Student: The target is a bacterial DUF1801 domain-containing protein: MAENKTKPTSVSVADFVNGAEPPQRRAEAQQLIEMMERISGEPATMWGPSIIGFGRYAYTYESGHSGEAPRIAFSPRKSALTLYLGSEYPARDELLAKLGKHKKGKGCLYITKLADVDAAVLEEMIAASWRERLERYPL

The starting design is an 89-residue minibinder: SRLLAALRARFRERFSDLPDDVPDAVLEAFIAYFRYDERWAADGDGDGDEEAERRNERRYAIVADWARANGMDPFEFTFSLFVLYDEVQ

The two are predicted to dock like this:
Amino acid sequence: MAENKTKPTSVSVADFVNGAEPPQRRAEAQQLIEMMERISGEPATMWGPSIIGFGRYAYTYESGHSGEAPRIAFSPRKSALTLYLGSEYPARDELLAKLGKHKKGKGCLYITKLADVDAAVLEEMIAASWRERLERYPL
Amino acid sequence: SRLLAALRARFRERFSDLPDDVPDAVLEAFIAYFRYDERWAADGDGDGDEEAERRNERRYAIVADWARANGMDPFEFTFSLFVLYDEVQ
């Protein structure tokens, strides 16, 4: 029976990635996993059918409602890579200006091709997001 | 719609400890918000329509305002909705 909480699943990340389309998206997912695992020191886990997360924190509201979230995550969707990096890490606008082709959303970032972005800038953004999430939700 | 009904069913399971059920308008705004972003990604150039961007910002605001009114952080709430949306697709 599922709990009434958001949490990681036991679904294999490798199996999910192997099914990603097109082959370009599959390769890009593998690159992001390597990058995010290295930066976070955490293994990749599945959050629902398509979101790959790293690290986790718990929350409980005054209502008693509770759940978990990954500290950083992404989803290798057909149309774009969606990176869940939040919007509160330092130097975000400066880094976005150097990143290359992207669209920023509310708390996330959309990249249609990793080849269109500067890998070093992206890695710096992921690291900044990871550090901000650790400060906000300590271990 | 089938999507809205499926999302509501999963919402009730996931958020069963909230005093209020989510309004249709909030779920509709979330679906439209997410579909707009996916359409941009597919087209590669949705940024040229400022009115469409403002409309999508209003959709997000509906979702975020409801989350705050119910004592929830908008980012965590919308992340959970993304998970549910994926689960029903």

Where do they meet?

Tutor: Binder helix 4 lies across target Trp47, Ile51, Tyr57, Tyr59 and Tyr84, all on strands. Helix 2 faces target Arg77, Tyr110 and a lysine-rich loop running from Lys101 to Cys108. The end of helix 1 and the following loop meet the target's N-terminal stretch and its His65. Every structure and every effect on binding here is computed, not measured.

Student: What does E38D do in binder helix 2?

Tutor: The prediction is essentially unchanged, so the start remains the running best. Binder Glu38 forms a salt bridge with target Arg77, while the shorter aspartate hydrogen-bonds to target Ser79. One polar contact may be making up for the other.

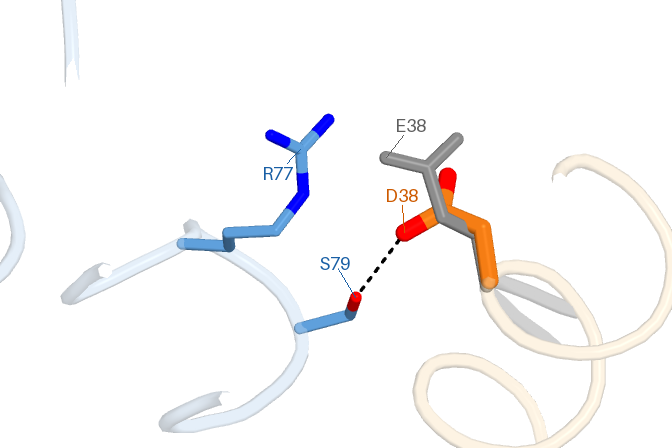
E38D with target Arg77 and Ser79, showing the old side chain in gray, the new in orange and target residues in blue. Each close-up shows one of several predicted models, with close polar atoms joined by dashes; the description keeps to bonds found in a majority of the models.

Student: And Y33D, in the same helix?

Tutor: It comes out level and is not kept. Binder Tyr33 only grazes target Lys106, whereas aspartate makes a salt bridge with it. Exposed charge pairs often bring little, since both partners give up favorable contact with water.

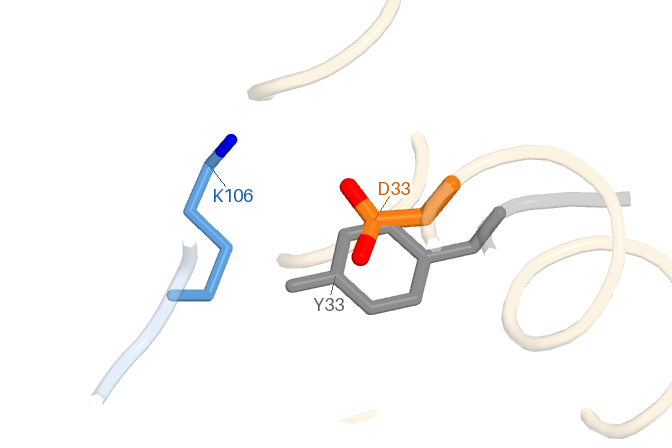
Y33D beside target Lys106.

Student: What about L18H, in the loop after helix 1?

Tutor: That is a predicted gain, and the candidate becomes the running best. Binder Leu18 rests against target His65, but His18 finds no lasting partner in this structure. Its neighbors rearrange: binder Phe15 and Asp17 lose contacts with target His65, while binder Arg14 and Ser16 make backbone hydrogen bonds to target Lys5 and Glu3. That shift may be the benefit, as histidine's own contacts explain nothing.

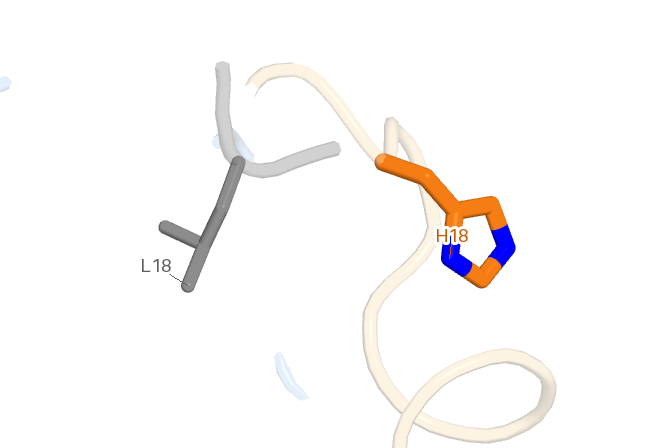
L18H, with the old binder laid onto the new pose.

Student: How does D37F fare in helix 2?

Tutor: It comes out ahead in the prediction and is carried forward with L18H. Binder Asp37 has a salt bridge to target Lys103 and a hydrogen bond to target Tyr110. Phenylalanine instead lies against target Lys103, Lys104, Gly105, Cys108 and Tyr110, although binder Glu38 and Glu53 lose salt bridges. Lysines have long hydrocarbon stems, which may be why this positively charged loop suits a ring better than an acid.

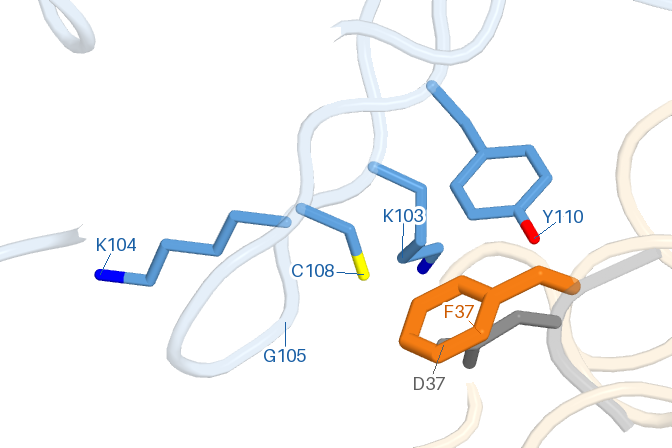
D37F among target Lys103, Lys104, Gly105, Cys108 and Tyr110.

Student: What happens with F75E in helix 4?

Tutor: The prediction hardly moves, and Phe75 stays. Its ring contacts target Gly86, Gly107 and Arg133. Glutamate still meets Gly107 and hydrogen-bonds to target Ser87, but sits near the like charge of target Glu88. The new bonds plausibly offset the repulsion and lost packing.

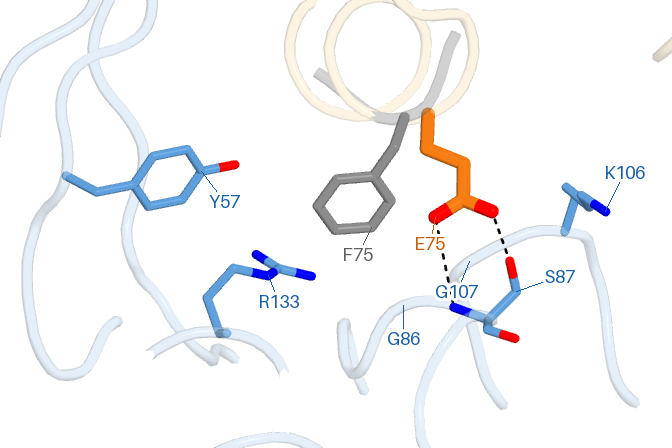
F75E near target Gly86, Ser87, Gly107 and Arg133.

Student: And E13Q, in helix 1?

Tutor: This candidate ties with the running best and is set aside. Binder Glu13 has no consistent contact with the target, and glutamine only brushes target Glu3 and Asn4, so the position looks peripheral.

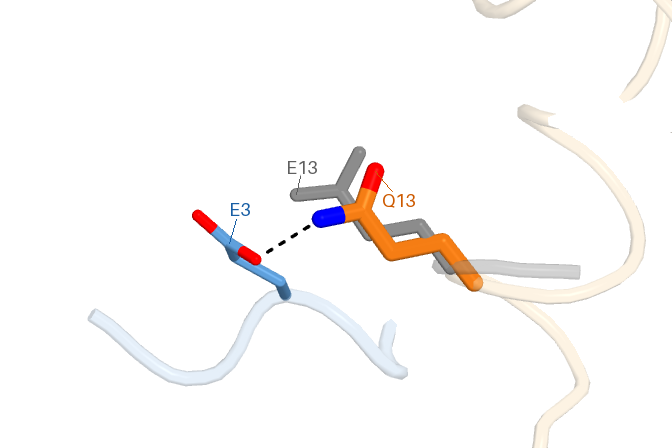
E13Q beside target Glu3.

Student: What does W40A do in helix 2?

Tutor: It brings a predicted loss, so Trp40 stays. The tryptophan spans target Lys101, His102, Lys103, Tyr110 and Thr112, while alanine scarcely reaches Lys103. Binder Phe37 and Phe82 also lose touch with target Cys108. Despite some new contacts elsewhere, a methyl group apparently cannot replace that broad surface.

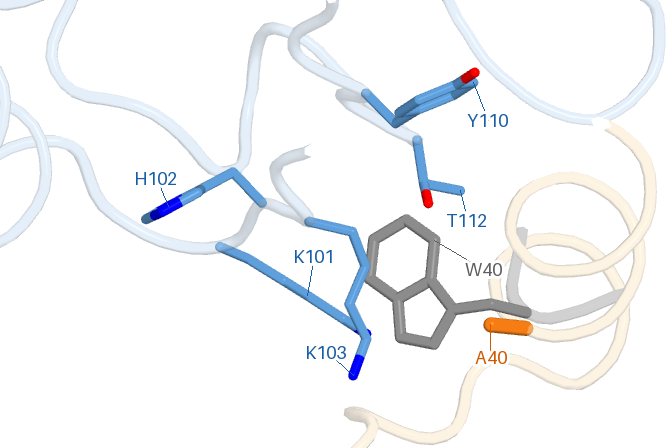
W40A with target Lys101, His102, Lys103, Tyr110 and Thr112.

Student: How about E76I in helix 4?

Tutor: It is neither ahead nor behind, and is not kept. Binder Glu76 hydrogen-bonds to target Tyr57, Tyr61 and Tyr137 and leans on Tyr57 and Tyr59. Isoleucine gives up those bonds but nestles against Tyr57, Tyr59 and Tyr137, and binder Asp73 gains a salt bridge with target Arg133. Tyrosines offer both hydroxyls and rings, so this patch seems to accept either chemistry.

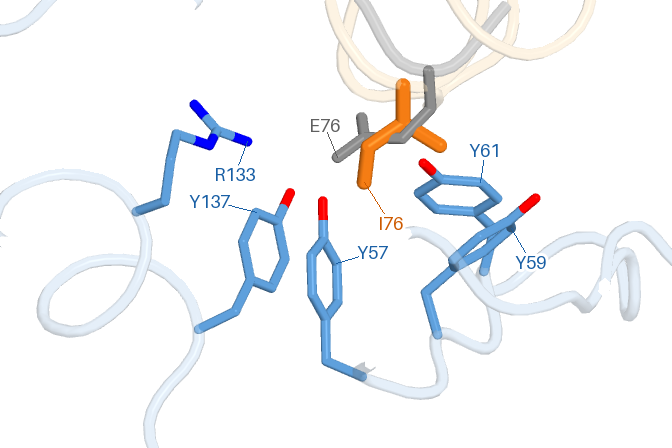
E76I among target Tyr57, Tyr59, Tyr61, Arg133 and Tyr137.

Student: And G71N, in the loop before helix 4?

Tutor: No real change is predicted, so glycine remains. Binder Gly71 lightly touches target Tyr61, and asparagine hydrogen-bonds to target Glu62. That bond may simply replace one with water.

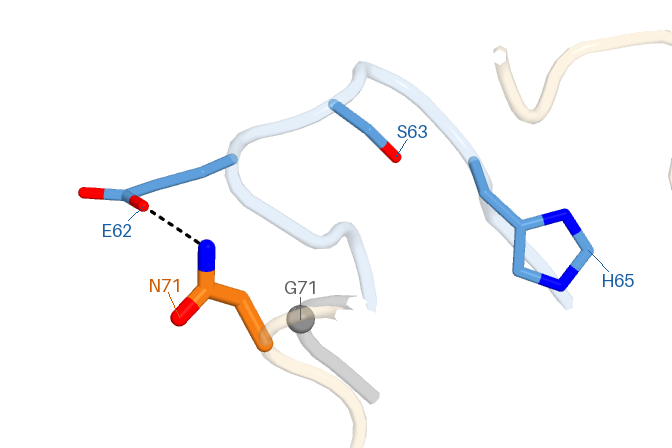
G71N near target Glu62, Ser63 and His65.

Student: Back in helix 2, what comes of F37I?

Tutor: The result is about even, and Phe37 is retained. Isoleucine holds on to target Lys103 and Tyr110 but misses Lys104, Gly105 and Cys108. Binder Tyr33 and Phe34 gain contacts with target Tyr110, perhaps compensating for the smaller side chain.

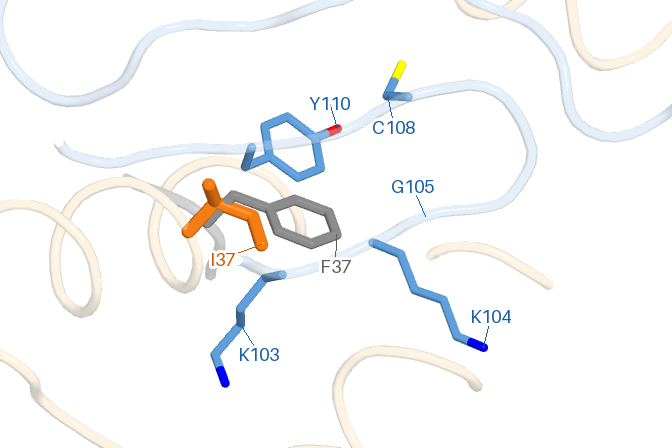
F37I with target Lys103, Lys104, Gly105, Cys108 and Tyr110.

Student: And W40Q, a turn along that helix?

Tutor: That candidate comes out behind in the prediction and is dropped. Of tryptophan's target partners, glutamine keeps only Lys103, and a restored salt bridge from binder Glu38 to target Arg77 does not rescue it. Together with alanine, it suggests that this spot needs a large, flat side chain.

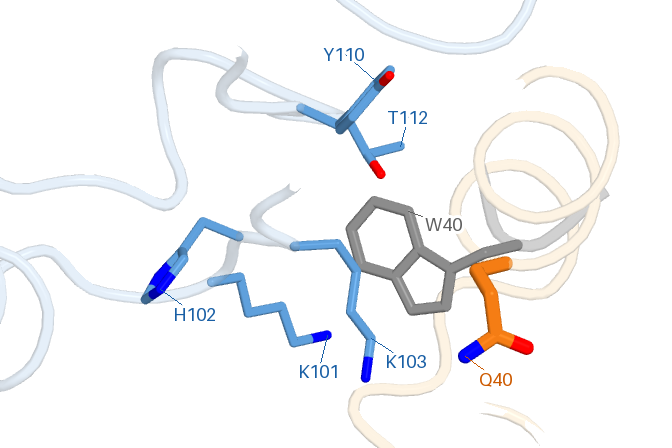
W40Q with target Lys101, His102, Lys103, Tyr110 and Thr112.

Student: What does E76P do in helix 4?

Tutor: It gives a predicted gain and joins L18H and D37F in the running best. Proline keeps the packing against target Tyr57 and Tyr59 without glutamate's hydrogen bonds. The backbone bond to target Tyr61 passes from binder Asp73 to Phe77, and Asp73 bonds to target Tyr137. Since isoleucine only ties, being nonpolar seems insufficient. Proline's rigid ring may help set the backbone near the start of the helix, where proline is usually tolerated.

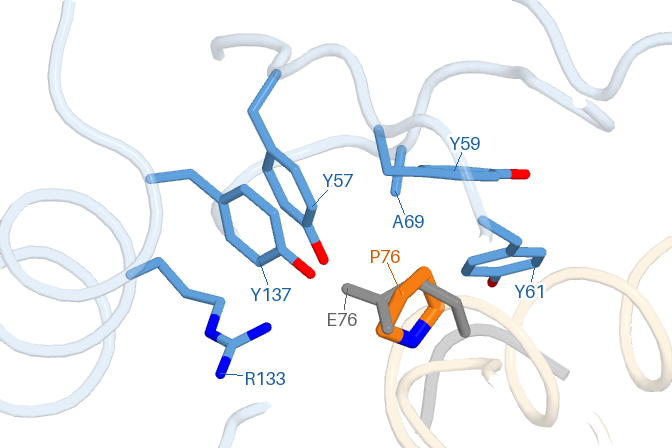
E76P among target Tyr57, Tyr59, Tyr61 and Tyr137.

Student: How does E13I in helix 1 compare?

Tutor: It draws level, leaving the running best as it is. Binder Glu13 now skims target Glu3 and Asn4, and isoleucine settles against Glu3. As with glutamine, this edge appears indifferent to the substitution.

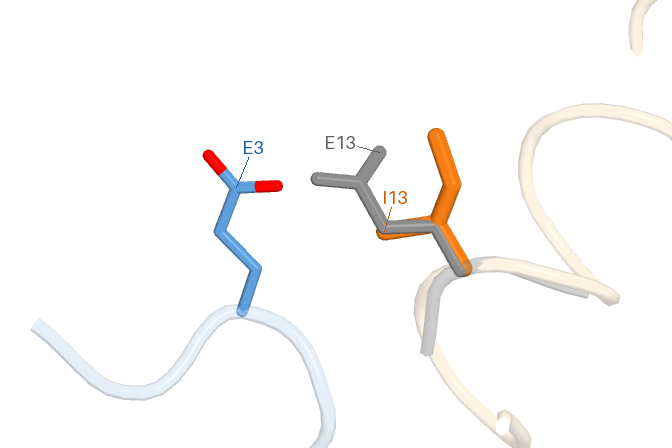
E13I beside target Glu3.

Student: What about F37L in helix 2?

Tutor: The prediction shows a loss, so Phe37 stays. Leucine reaches target Lys103 and Tyr110 but not Lys104, Gly105 or Cys108, and binder Tyr36 comes away from target Lys103. Isoleucine has the same partners and ties, though in a design without Pro76, so the direct contacts do not explain the difference.

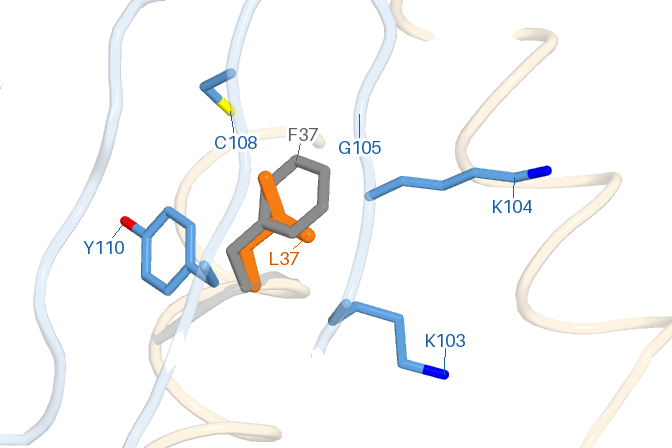
F37L with target Lys103, Lys104, Gly105, Cys108 and Tyr110.

Student: And H18L, which restores the starting loop residue?

Tutor: It makes no clear difference, and His18 is kept. In the running best, histidine hydrogen-bonds to target Ser63, while leucine returns to target His65. Histidine's earlier predicted advantage does not show here, so it may depend on the rest of the binder.

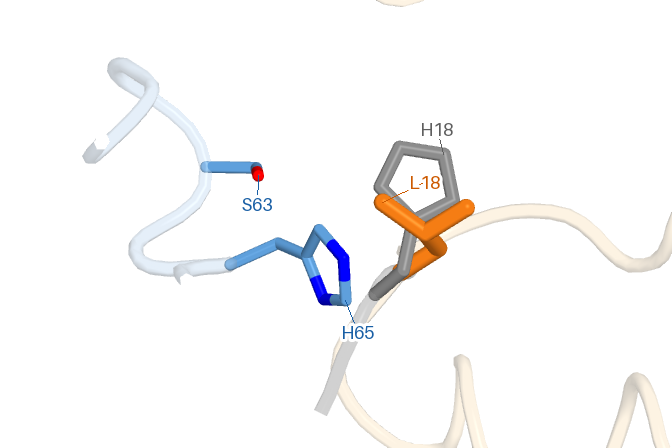
H18L near target Ser63 and His65.

Student: What does G46D do, in the loop after helix 2?

Tutor: The prediction holds steady, and the substitution is not carried forward. Binder Gly46 is only just in reach of target Lys103, and aspartate forms a salt bridge with it. As at binder position 33, pairing an acid with a lysine of this loop seems to add little.

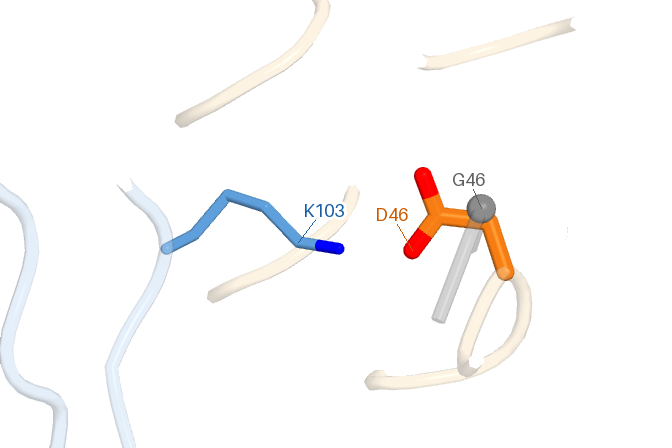
G46D beside target Lys103.

Student: How does H18I fare, in the loop after helix 1?

Tutor: It falls behind the running best in the prediction. Isoleucine loses histidine's hydrogen bond to target Ser63 and hardly meets that residue, and binder Pro19 parts from it too. Leucine also lacks these contacts yet ties, so isoleucine's trouble may be that it gains no hold on target His65 in exchange.

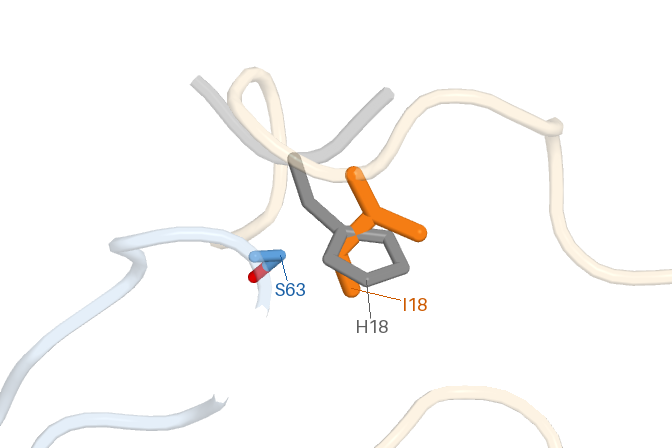
H18I beside target Ser63.

Student: Which candidate is best overall?

Tutor: The one carrying L18H, D37F and E76P, with a large predicted gain over the start and a confidently modelled interface: SRLLAALRARFRERFSDHPDDVPDAVLEAFIAYFRYFERWAADGDGDGDEEAERRNERRYAIVADWARANGMDPFPFTFSLFVLYDEVQ

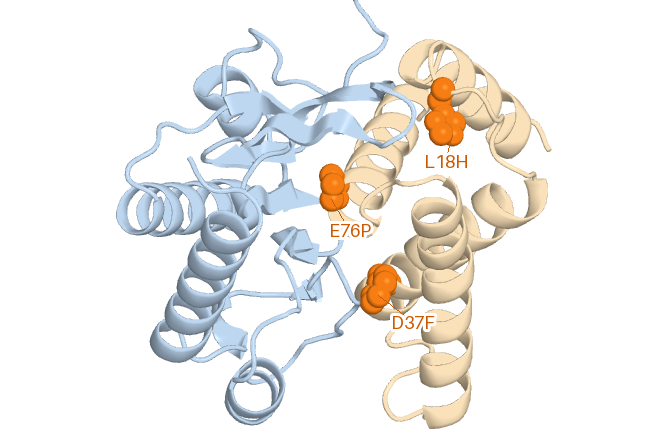
The whole final complex, with the target pale blue, the binder pale orange and side chains that differ from the start as orange spheres.

Student: So what does this target want from a binder?

Tutor: The predictions favor broad aromatic side chains against the target's lysine-rich loop and Tyr110: tryptophan at binder position 40 and phenylalanine at 37, where isoleucine may also serve. They favor proline at 76, against target Tyr57 and Tyr59, and histidine at 18, though leucine matches it in the final design.

Helix 4 also supplies contacts that no substitution tests. Binder Phe79 sits among target Trp47, Ile51, Pro70 and Tyr84, binder Phe82 meets target Tyr84 and Cys108, and binder Asp86 pairs with target Arg77.

The predictions argue against alanine or glutamine at 40, aspartate or leucine at 37, and isoleucine at 18. They give little reward for extra salt bridges or hydrogen bonds at the rim, and favor keeping the aromatic face of helix 2 intact.